Our target is HPr, the small phosphocarrier protein of the bacterial sugar phosphotransferase system. The site on it is an exposed strand near the N terminus, together with the adjoining loop and a neighbouring helix.

Here is the target sequence: MKSFDYVMTAPEGIHSRPAGALVKKAQEFESEILVSFGGKSANARKLFALMKLGVKRGDTVSVTAEGADEELASSAMADFLASHF

And here is the starting binder, a nanobody: QVQLQESGGGLVQAGGSLRLSCAASERTIGLYDVGWFRQAPGREREFLAQIRKDGLVKYYAESVKDRTTISRDNAKNTVYLEMNNLNADDTGIYFCAAQSRRSGLRPEDFDYWGQGTQVTVSS

The two are predicted to dock like this:
Amino acid sequence: MKSFDYVMTAPEGIHSRPAGALVKKAQEFESEILVSFGGKSANARKLFALMKLGVKRGDTVSVTAEGADEELASSAMADFLASHF
Amino acid sequence: QVQLQESGGGLVQAGGSLRLSCAASERTIGLYDVGWFRQAPGREREFLAQIRKDGLVKYYAESVKDRTTISRDNAKNTVYLEMNNLNADDTGIYFCAAQSRRSGLRPEDFDYWGQGTQVTVSS
């Protein structure tokens, strides 16, 4: 299992359109990817769960990847978040 | 090339906190992803935390994640490690290390190393 913390910079956080992009990115990997905030966790493949986290600019989320490609998935998700969020 | 210098080590009471700093030569800390490691007597170097150069992505060793914070202030040319609730197992030499293009969190993934600063936890 690989885990990292990320500080959100996107002004509107995880909104519907950016959440959709995150879902598509997570689908590239076999690993189960979870995003956690405020004591709640969401599967990165589940659009509504991600939006329900209520993540806003300046919030820190934890991202975990567990599976055969977890190192690749974790690195790619970190790069994706830094580039889009 | 880059030379790293740790500071902030010393004697700490059990239950207390440590606050370490890592600075780079020629004020270049902002060019690097930076990690902290420690080496207890008779043990191999242990990964503690890493912060990417943008300051947005942070990795922590699971064993210390709940009491450890890594941060950076590139304007002050410094990366910080804070660790709370210290115990005797935290005694050791603490190193900062830098990587420019490598990924990974093992000691061999880091290109440049400080000389280390001793932290001793007394009870």

Numbering runs sequentially along each chain, without an antibody scheme. Every structure and outcome we will discuss is computed, so these effects are likely but have not been measured.

The nanobody binds mainly through CDR2 in the model. The backbones of its Leu56 and Lys58 hydrogen-bond to those of target Val7 and Asp5, pairing the two chains like strands in a sheet. Leu56 also rests against HPr's Tyr6, Val7 and Thr9, and binder Val57 against HPr's Phe4, Tyr6 and Ala78. Binder Tyr59 touches target Phe4 and hydrogen-bonds to Ser74, while Arg52 forms a salt bridge with target Asp79. From the framework, Lys65 reaches HPr's Ser3 and Asp5.

Each round makes substitutions in the current lead, our best nanobody so far, and is compared with it.

We begin in CDR2 with p.Leu56Tyr + p.Val57Leu, and predicted binding is reduced. The model finds no dependable placement for this variant. Both side chains grow where the originals lie against the target strand, so crowding is plausible, though we cannot say which is responsible.

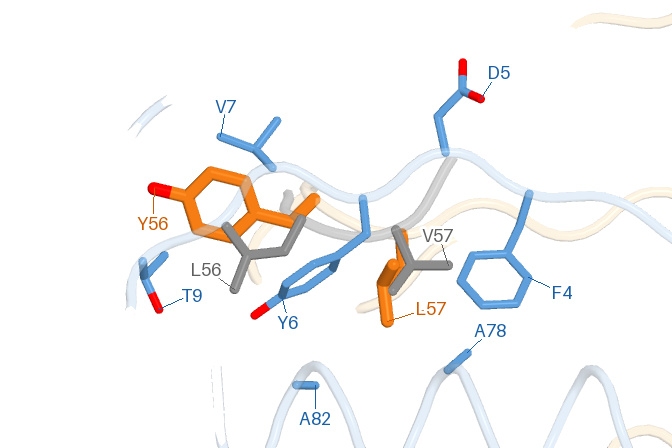
The p.Leu56Tyr + p.Val57Leu substitutions near target Phe4, Tyr6, Val7 and Ala78, with old side chains gray, new ones orange and target residues blue. Here and below, any dashes link polar atoms that lie close in one sampled model; the text goes by what most predictions agree on, which may be fewer bonds.

Round two tries p.Arg101Lys in CDR3, which ranks better. Both residues are positively charged and neither holds a lasting contact with HPr, so the interface does not explain the gain. This becomes the current lead.

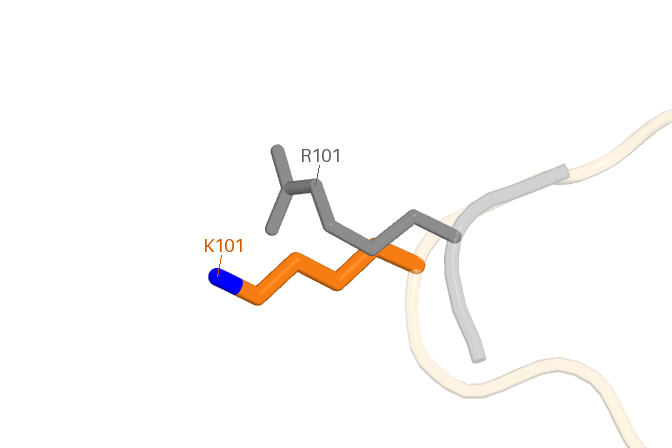
The p.Arg101Lys substitution, with no target residue near enough to draw.

Next, p.Val57Tyr + p.Tyr59Gln gives a large predicted loss. A bulky ring replaces the compact valine, and position 59 gives up the tyrosine that touched target Phe4 and bonded to Ser74. Either could be disruptive, but the docking is too uncertain to read new contacts.

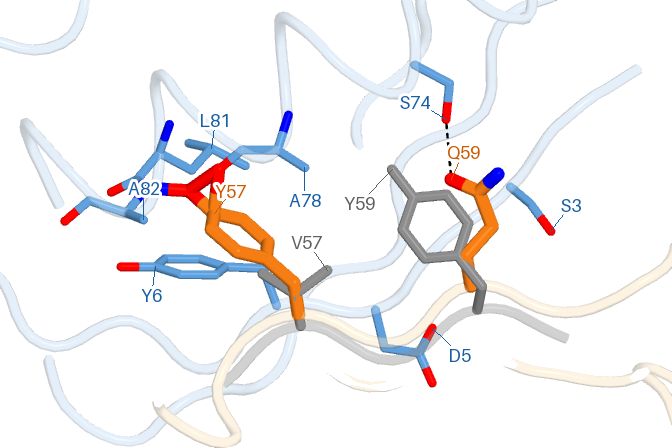
The p.Val57Tyr + p.Tyr59Gln substitutions beside target Ser3, Tyr6, Ser74 and Ala78.

With p.Arg52Trp, the modelled interface improves. The salt bridge to target Asp79 goes, and the indole instead lies across Ala78, Asp79 and Ala82 on the HPr helix. Alanines leave room for a broad ring to approach, and covering them is probably worth more than an exposed ion pair. We carry Trp52 forward.

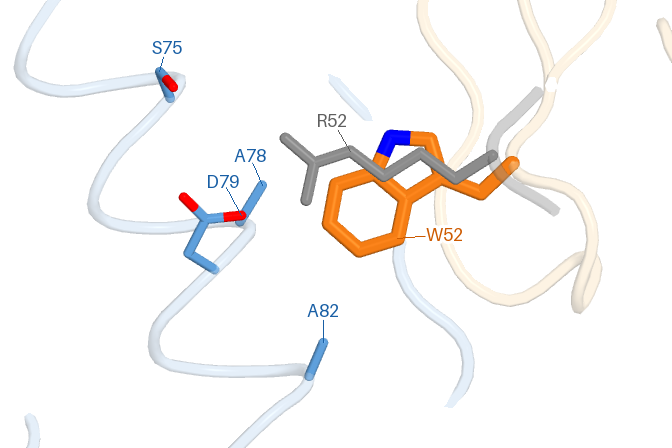
The p.Arg52Trp substitution beside target Ala78, Asp79 and Ala82.

Round five brings p.Val57Phe + p.Tyr59Ile, a much poorer predicted binder. Tyr59 had been resting on target Ser3 and Phe4, and now no reliable binding arrangement emerges. The space between HPr's Phe4, Tyr6 and Ala78 may be too tight for a ring at 57, but the second substitution clouds that reading.

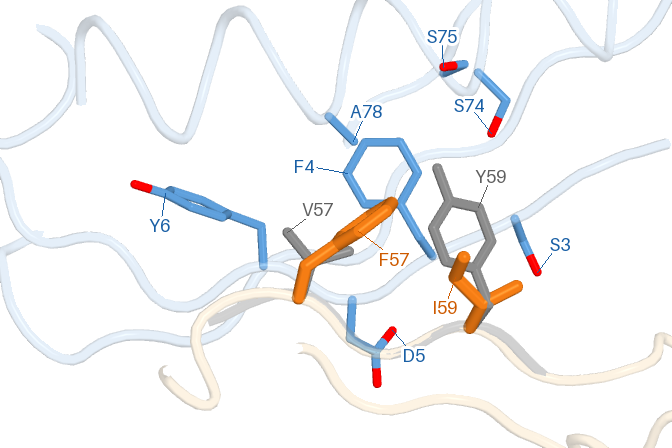
The p.Val57Phe + p.Tyr59Ile variant overlaid on the earlier design's pose, near target Phe4, Tyr6, Ser74 and Ala78.

For p.Gly55Met + p.Tyr59Arg, predicted binding is essentially unchanged. Methionine only grazes target Val7, as glycine did. Arginine keeps contact with HPr's Phe4 and adds a salt bridge to Glu71 and hydrogen bonds to Ser74 and Ser75, while binder Leu56 stops packing against target Val7. Gains and losses may cancel, and the current lead stays.

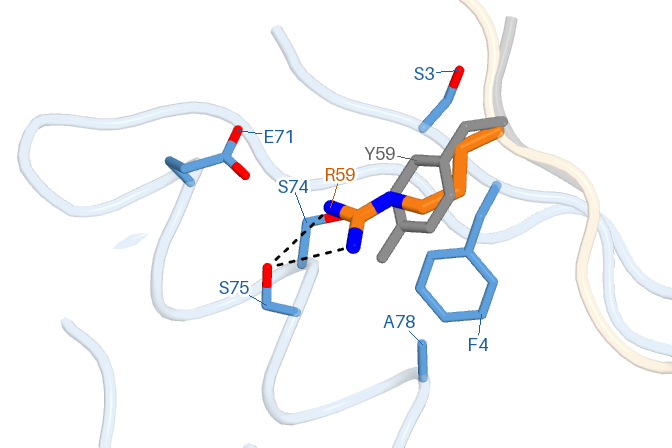
The p.Tyr59Arg substitution among target Phe4, Glu71, Ser74 and Ser75.

Then comes p.Trp52Leu + p.Tyr59Phe, which ranks far worse. Leucine makes none of tryptophan's stable contacts with the target helix, presumably for lack of reach. Phenylalanine still meets HPr's Phe4, but no longer Ser3. Both changes shrink the interface, and either may contribute.

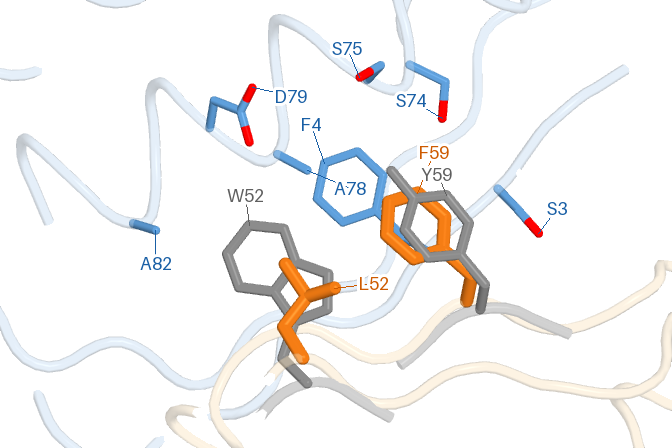
The p.Trp52Leu + p.Tyr59Phe substitutions near target Phe4, Ala78, Asp79 and Ala82.

In round eight, p.Leu56Phe + p.Val57Ile, the modelled interface deteriorates sharply. Both residues remain hydrophobic, yet the model cannot settle on how the chains meet. Beside the backbone pairing with target Val7, shape may matter as much as oiliness.

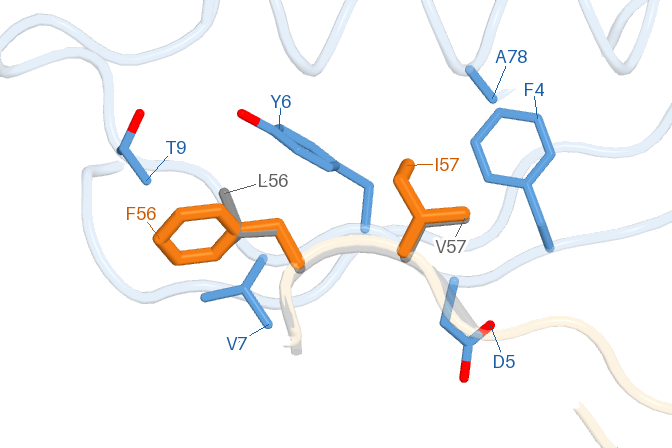
The p.Leu56Phe + p.Val57Ile substitutions beside target Phe4, Tyr6, Val7 and Thr9.

The pair p.Lys58Leu + p.Ser100Ala produces a predicted gain. Leucine preserves the backbone hydrogen bond to target Asp5 and adds side-chain packing against it, whereas lysine, despite its charge, formed no salt bridge there. Position 100, in CDR3, stays out of steady contact. The packing is a tempting explanation, but neither change is tested alone. Both enter the current lead.

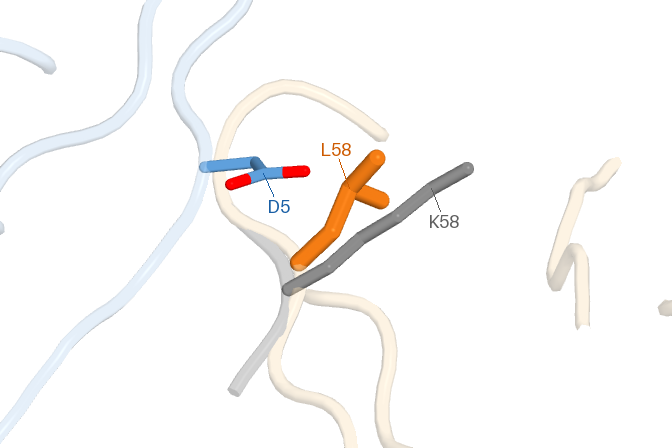
The p.Lys58Leu substitution beside target Asp5.

Round ten is p.Leu58Tyr, and predicted binding is greatly reduced. Tyrosine retains the backbone bond and packing at target Asp5, and even extends to Val7. The contacts do not account for the loss, so touching more of the target is no guarantee of a better design.

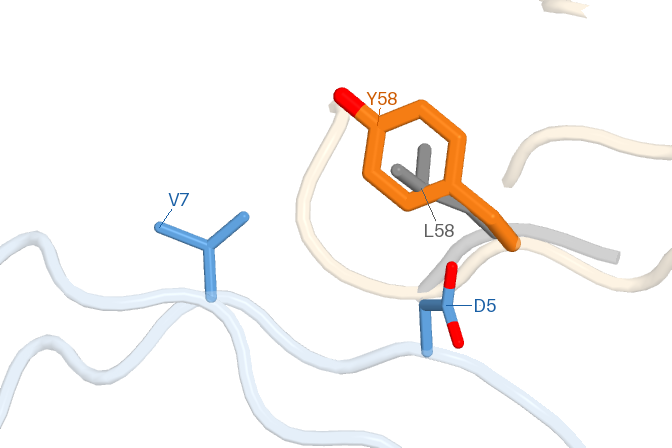
The p.Leu58Tyr substitution beside target Asp5 and Val7.

Now p.Trp52Phe, which ranks far below the current lead. The smaller ring loses its hold on target Ala78, Asp79 and Ala82. Binder Arg102, in CDR3, picks up a salt bridge to Asp79, but this apparently cannot replace the indole's coverage.

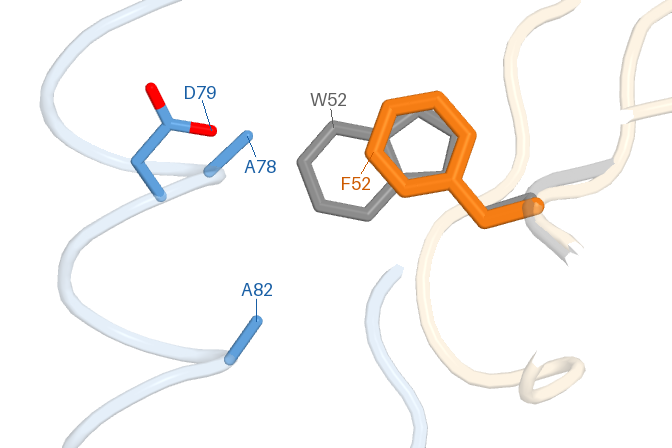
The p.Trp52Phe substitution near target Ala78, Asp79 and Ala82.

With p.Leu58Phe we get a large predicted loss. Like tyrosine, phenylalanine keeps the contacts with target Asp5 and adds Val7, so the hydroxyl is unlikely to have been the trouble. A rigid ring may sit poorly over this strand, though the contacts do not show why.

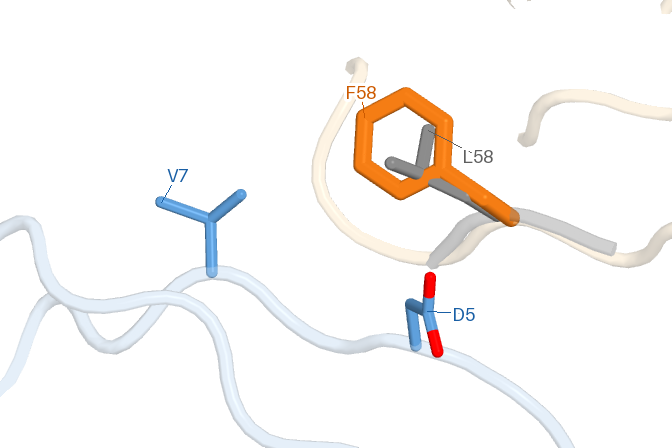
The p.Leu58Phe substitution beside target Asp5 and Val7.

Round thirteen tests p.Tyr59Arg by itself, and it is a better predicted binder. In the current lead, tyrosine simply leans on target Phe4. Arginine keeps that packing and hydrogen-bonds to the backbones of HPr's Ser3 and Ser74, as well as the Ser74 side chain. Its long stem and polar tip seem suited to linking strand and helix.

Round six also included Met55 and lacked Leu58 and Ala100, so either difference might explain its flat result. This time we keep Arg59.

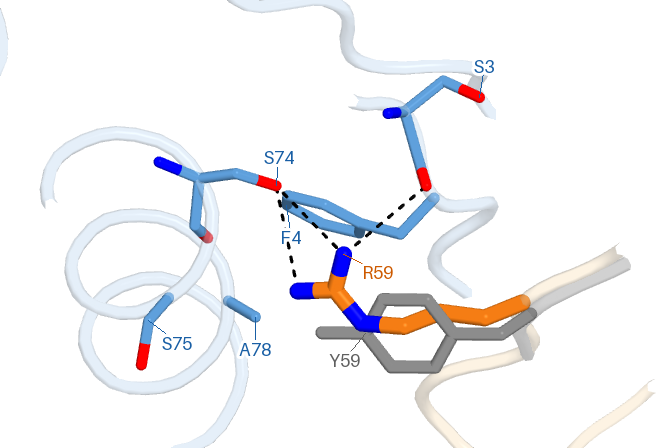
The p.Tyr59Arg substitution among target Ser3, Phe4 and Ser74.

Following that, p.Arg59Asn ranks worse. Asparagine is polar but probably too short, merely brushing target Ser3 and Phe4 and making none of arginine's hydrogen bonds. Binder Lys65 also trades its bond to HPr's Ser3 for a salt bridge with Asp5.

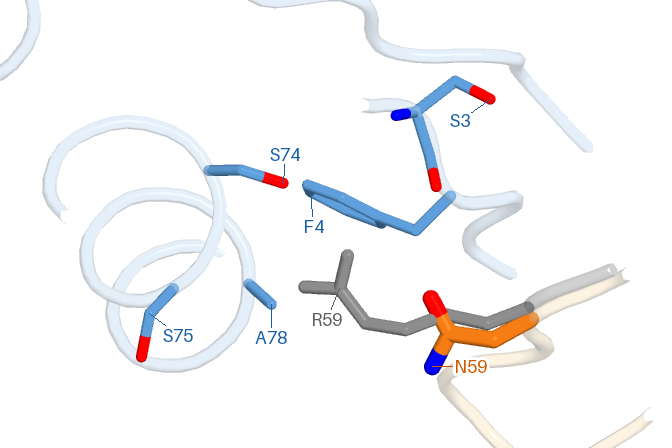
The p.Arg59Asn substitution near target Ser3, Phe4 and Ser74.

When p.Leu56Phe is made alone, predicted binding falls steeply. Leucine's fit against target Tyr6, Val7 and Thr9 gives way to an uncertain placement of the nanobody. This ring is therefore enough to do damage without any change at 57, perhaps by disturbing the backbone pairing.

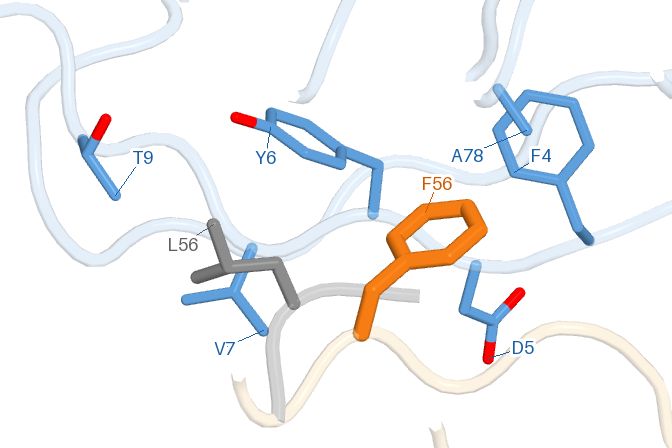
The p.Leu56Phe variant overlaid on the earlier design's pose, near target Tyr6, Val7 and Thr9.

Round sixteen, p.Arg59Ala, makes a far poorer predicted binder. A methyl group offers no hydrogen bonds to target Ser3 or Ser74 and little surface for Phe4, and no trustworthy complex results. That suggests position 59 helps anchor the binder.

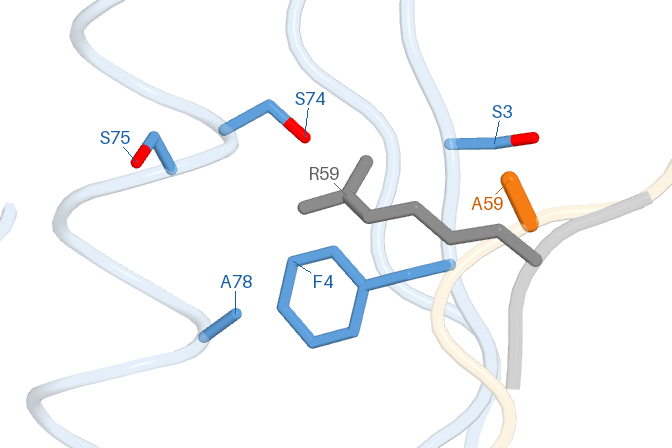
The p.Arg59Ala variant overlaid on the earlier design's pose, near target Ser3, Phe4 and Ser74.

With p.Leu56Asn, the modelled interface deteriorates badly. Asparagine keeps the backbone pairing with target Val7 and adds another hydrogen bond to that backbone, but of leucine's three packing partners only Tyr6 remains. Binder Lys65 loses its bond to HPr's Ser3 as well. The extra polar bond seems a poor exchange for nonpolar coverage.

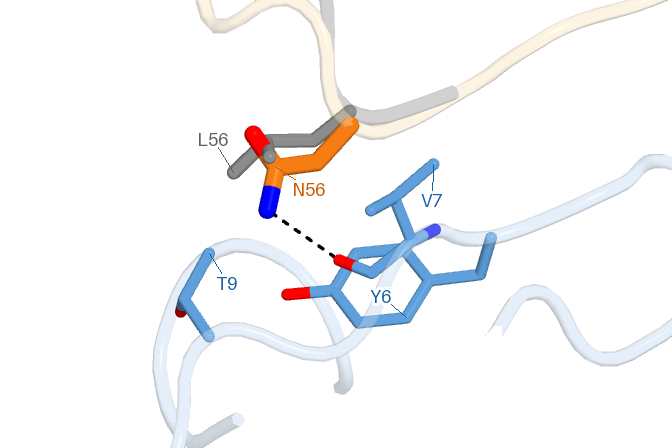
The p.Leu56Asn substitution beside target Tyr6, Val7 and Thr9.

We return to p.Trp52Phe, now with Arg59 present, and see a large predicted loss. The ring reaches only target Ala82, leaving Ala78 and Asp79. In both backgrounds, a single ring appears too small for this stretch of helix.

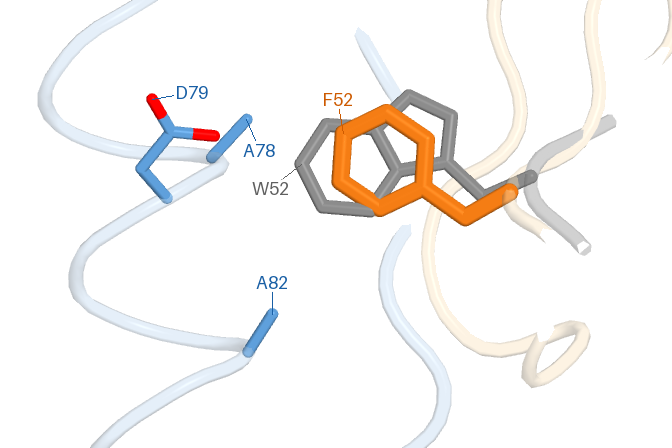
The p.Trp52Phe substitution beside target Ala78, Asp79 and Ala82.

Round nineteen is p.Leu56Ile, which ranks far worse. The model no longer places the nanobody with any certainty. Isoleucine matches leucine in size but branches nearer the backbone, which may spoil the fit against target Tyr6, Val7 and Thr9.

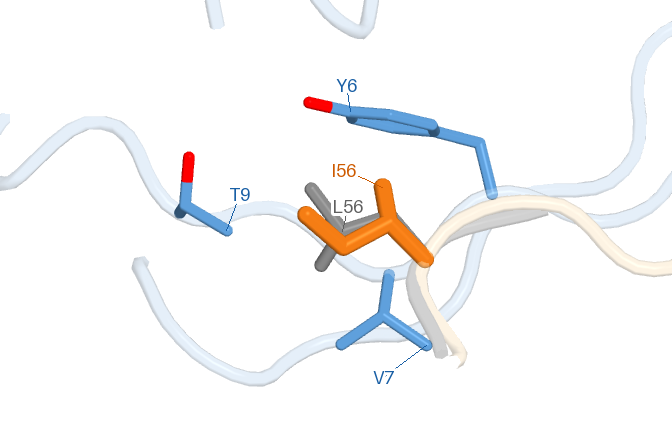
The p.Leu56Ile substitution near target Tyr6, Val7 and Thr9.

The best design is therefore the one from round thirteen, carrying p.Arg52Trp + p.Lys58Leu + p.Tyr59Arg + p.Ser100Ala + p.Arg101Lys. It ranks far better than the starting nanobody, and its interface is confidently predicted.

Here is its sequence: QVQLQESGGGLVQAGGSLRLSCAASERTIGLYDVGWFRQAPGREREFLAQIWKDGLVLRYAESVKDRTTISRDNAKNTVYLEMNNLNADDTGIYFCAAQAKRSGLRPEDFDYWGQGTQVTVSS

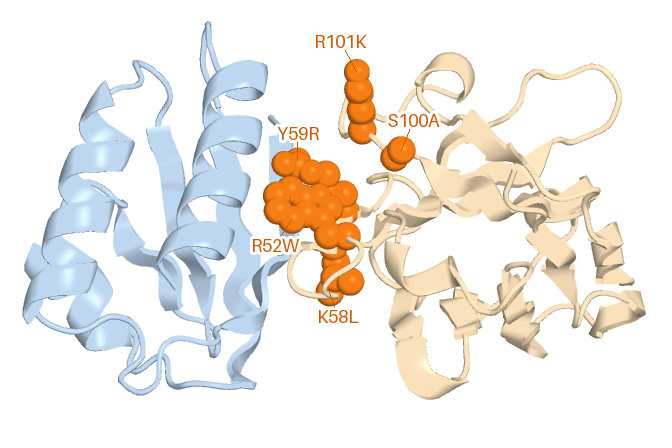
The final complex, with HPr pale blue, the nanobody pale orange and side chains that differ from the start as orange spheres.

So what does HPr want from a binder? The predictions favor a CDR2 that pairs its backbone with target Asp5 and Val7, with closely fitted aliphatic side chains along it. At binder position 56 they favor leucine, since aromatic, polar and even isomeric replacements fare badly. At 57 they favor keeping valine against target Phe4, Tyr6 and Ala78, although its larger replacements were only tried alongside other changes. At 58 they favor leucine over an aromatic ring.

On either side of that stretch, longer reach is favored: tryptophan at 52 to cover target Ala78, Asp79 and Ala82, and arginine at 59 to lie against target Phe4 while bonding to Ser3 and Ser74. Framework Lys65 adds a hydrogen bond to HPr's Ser3, while the two retained CDR3 changes have no clear role at the interface. On these predictions, avoid shortening 52 or 59, avoid rings at 56 through 58, and do not assume that an added contact improves the fit.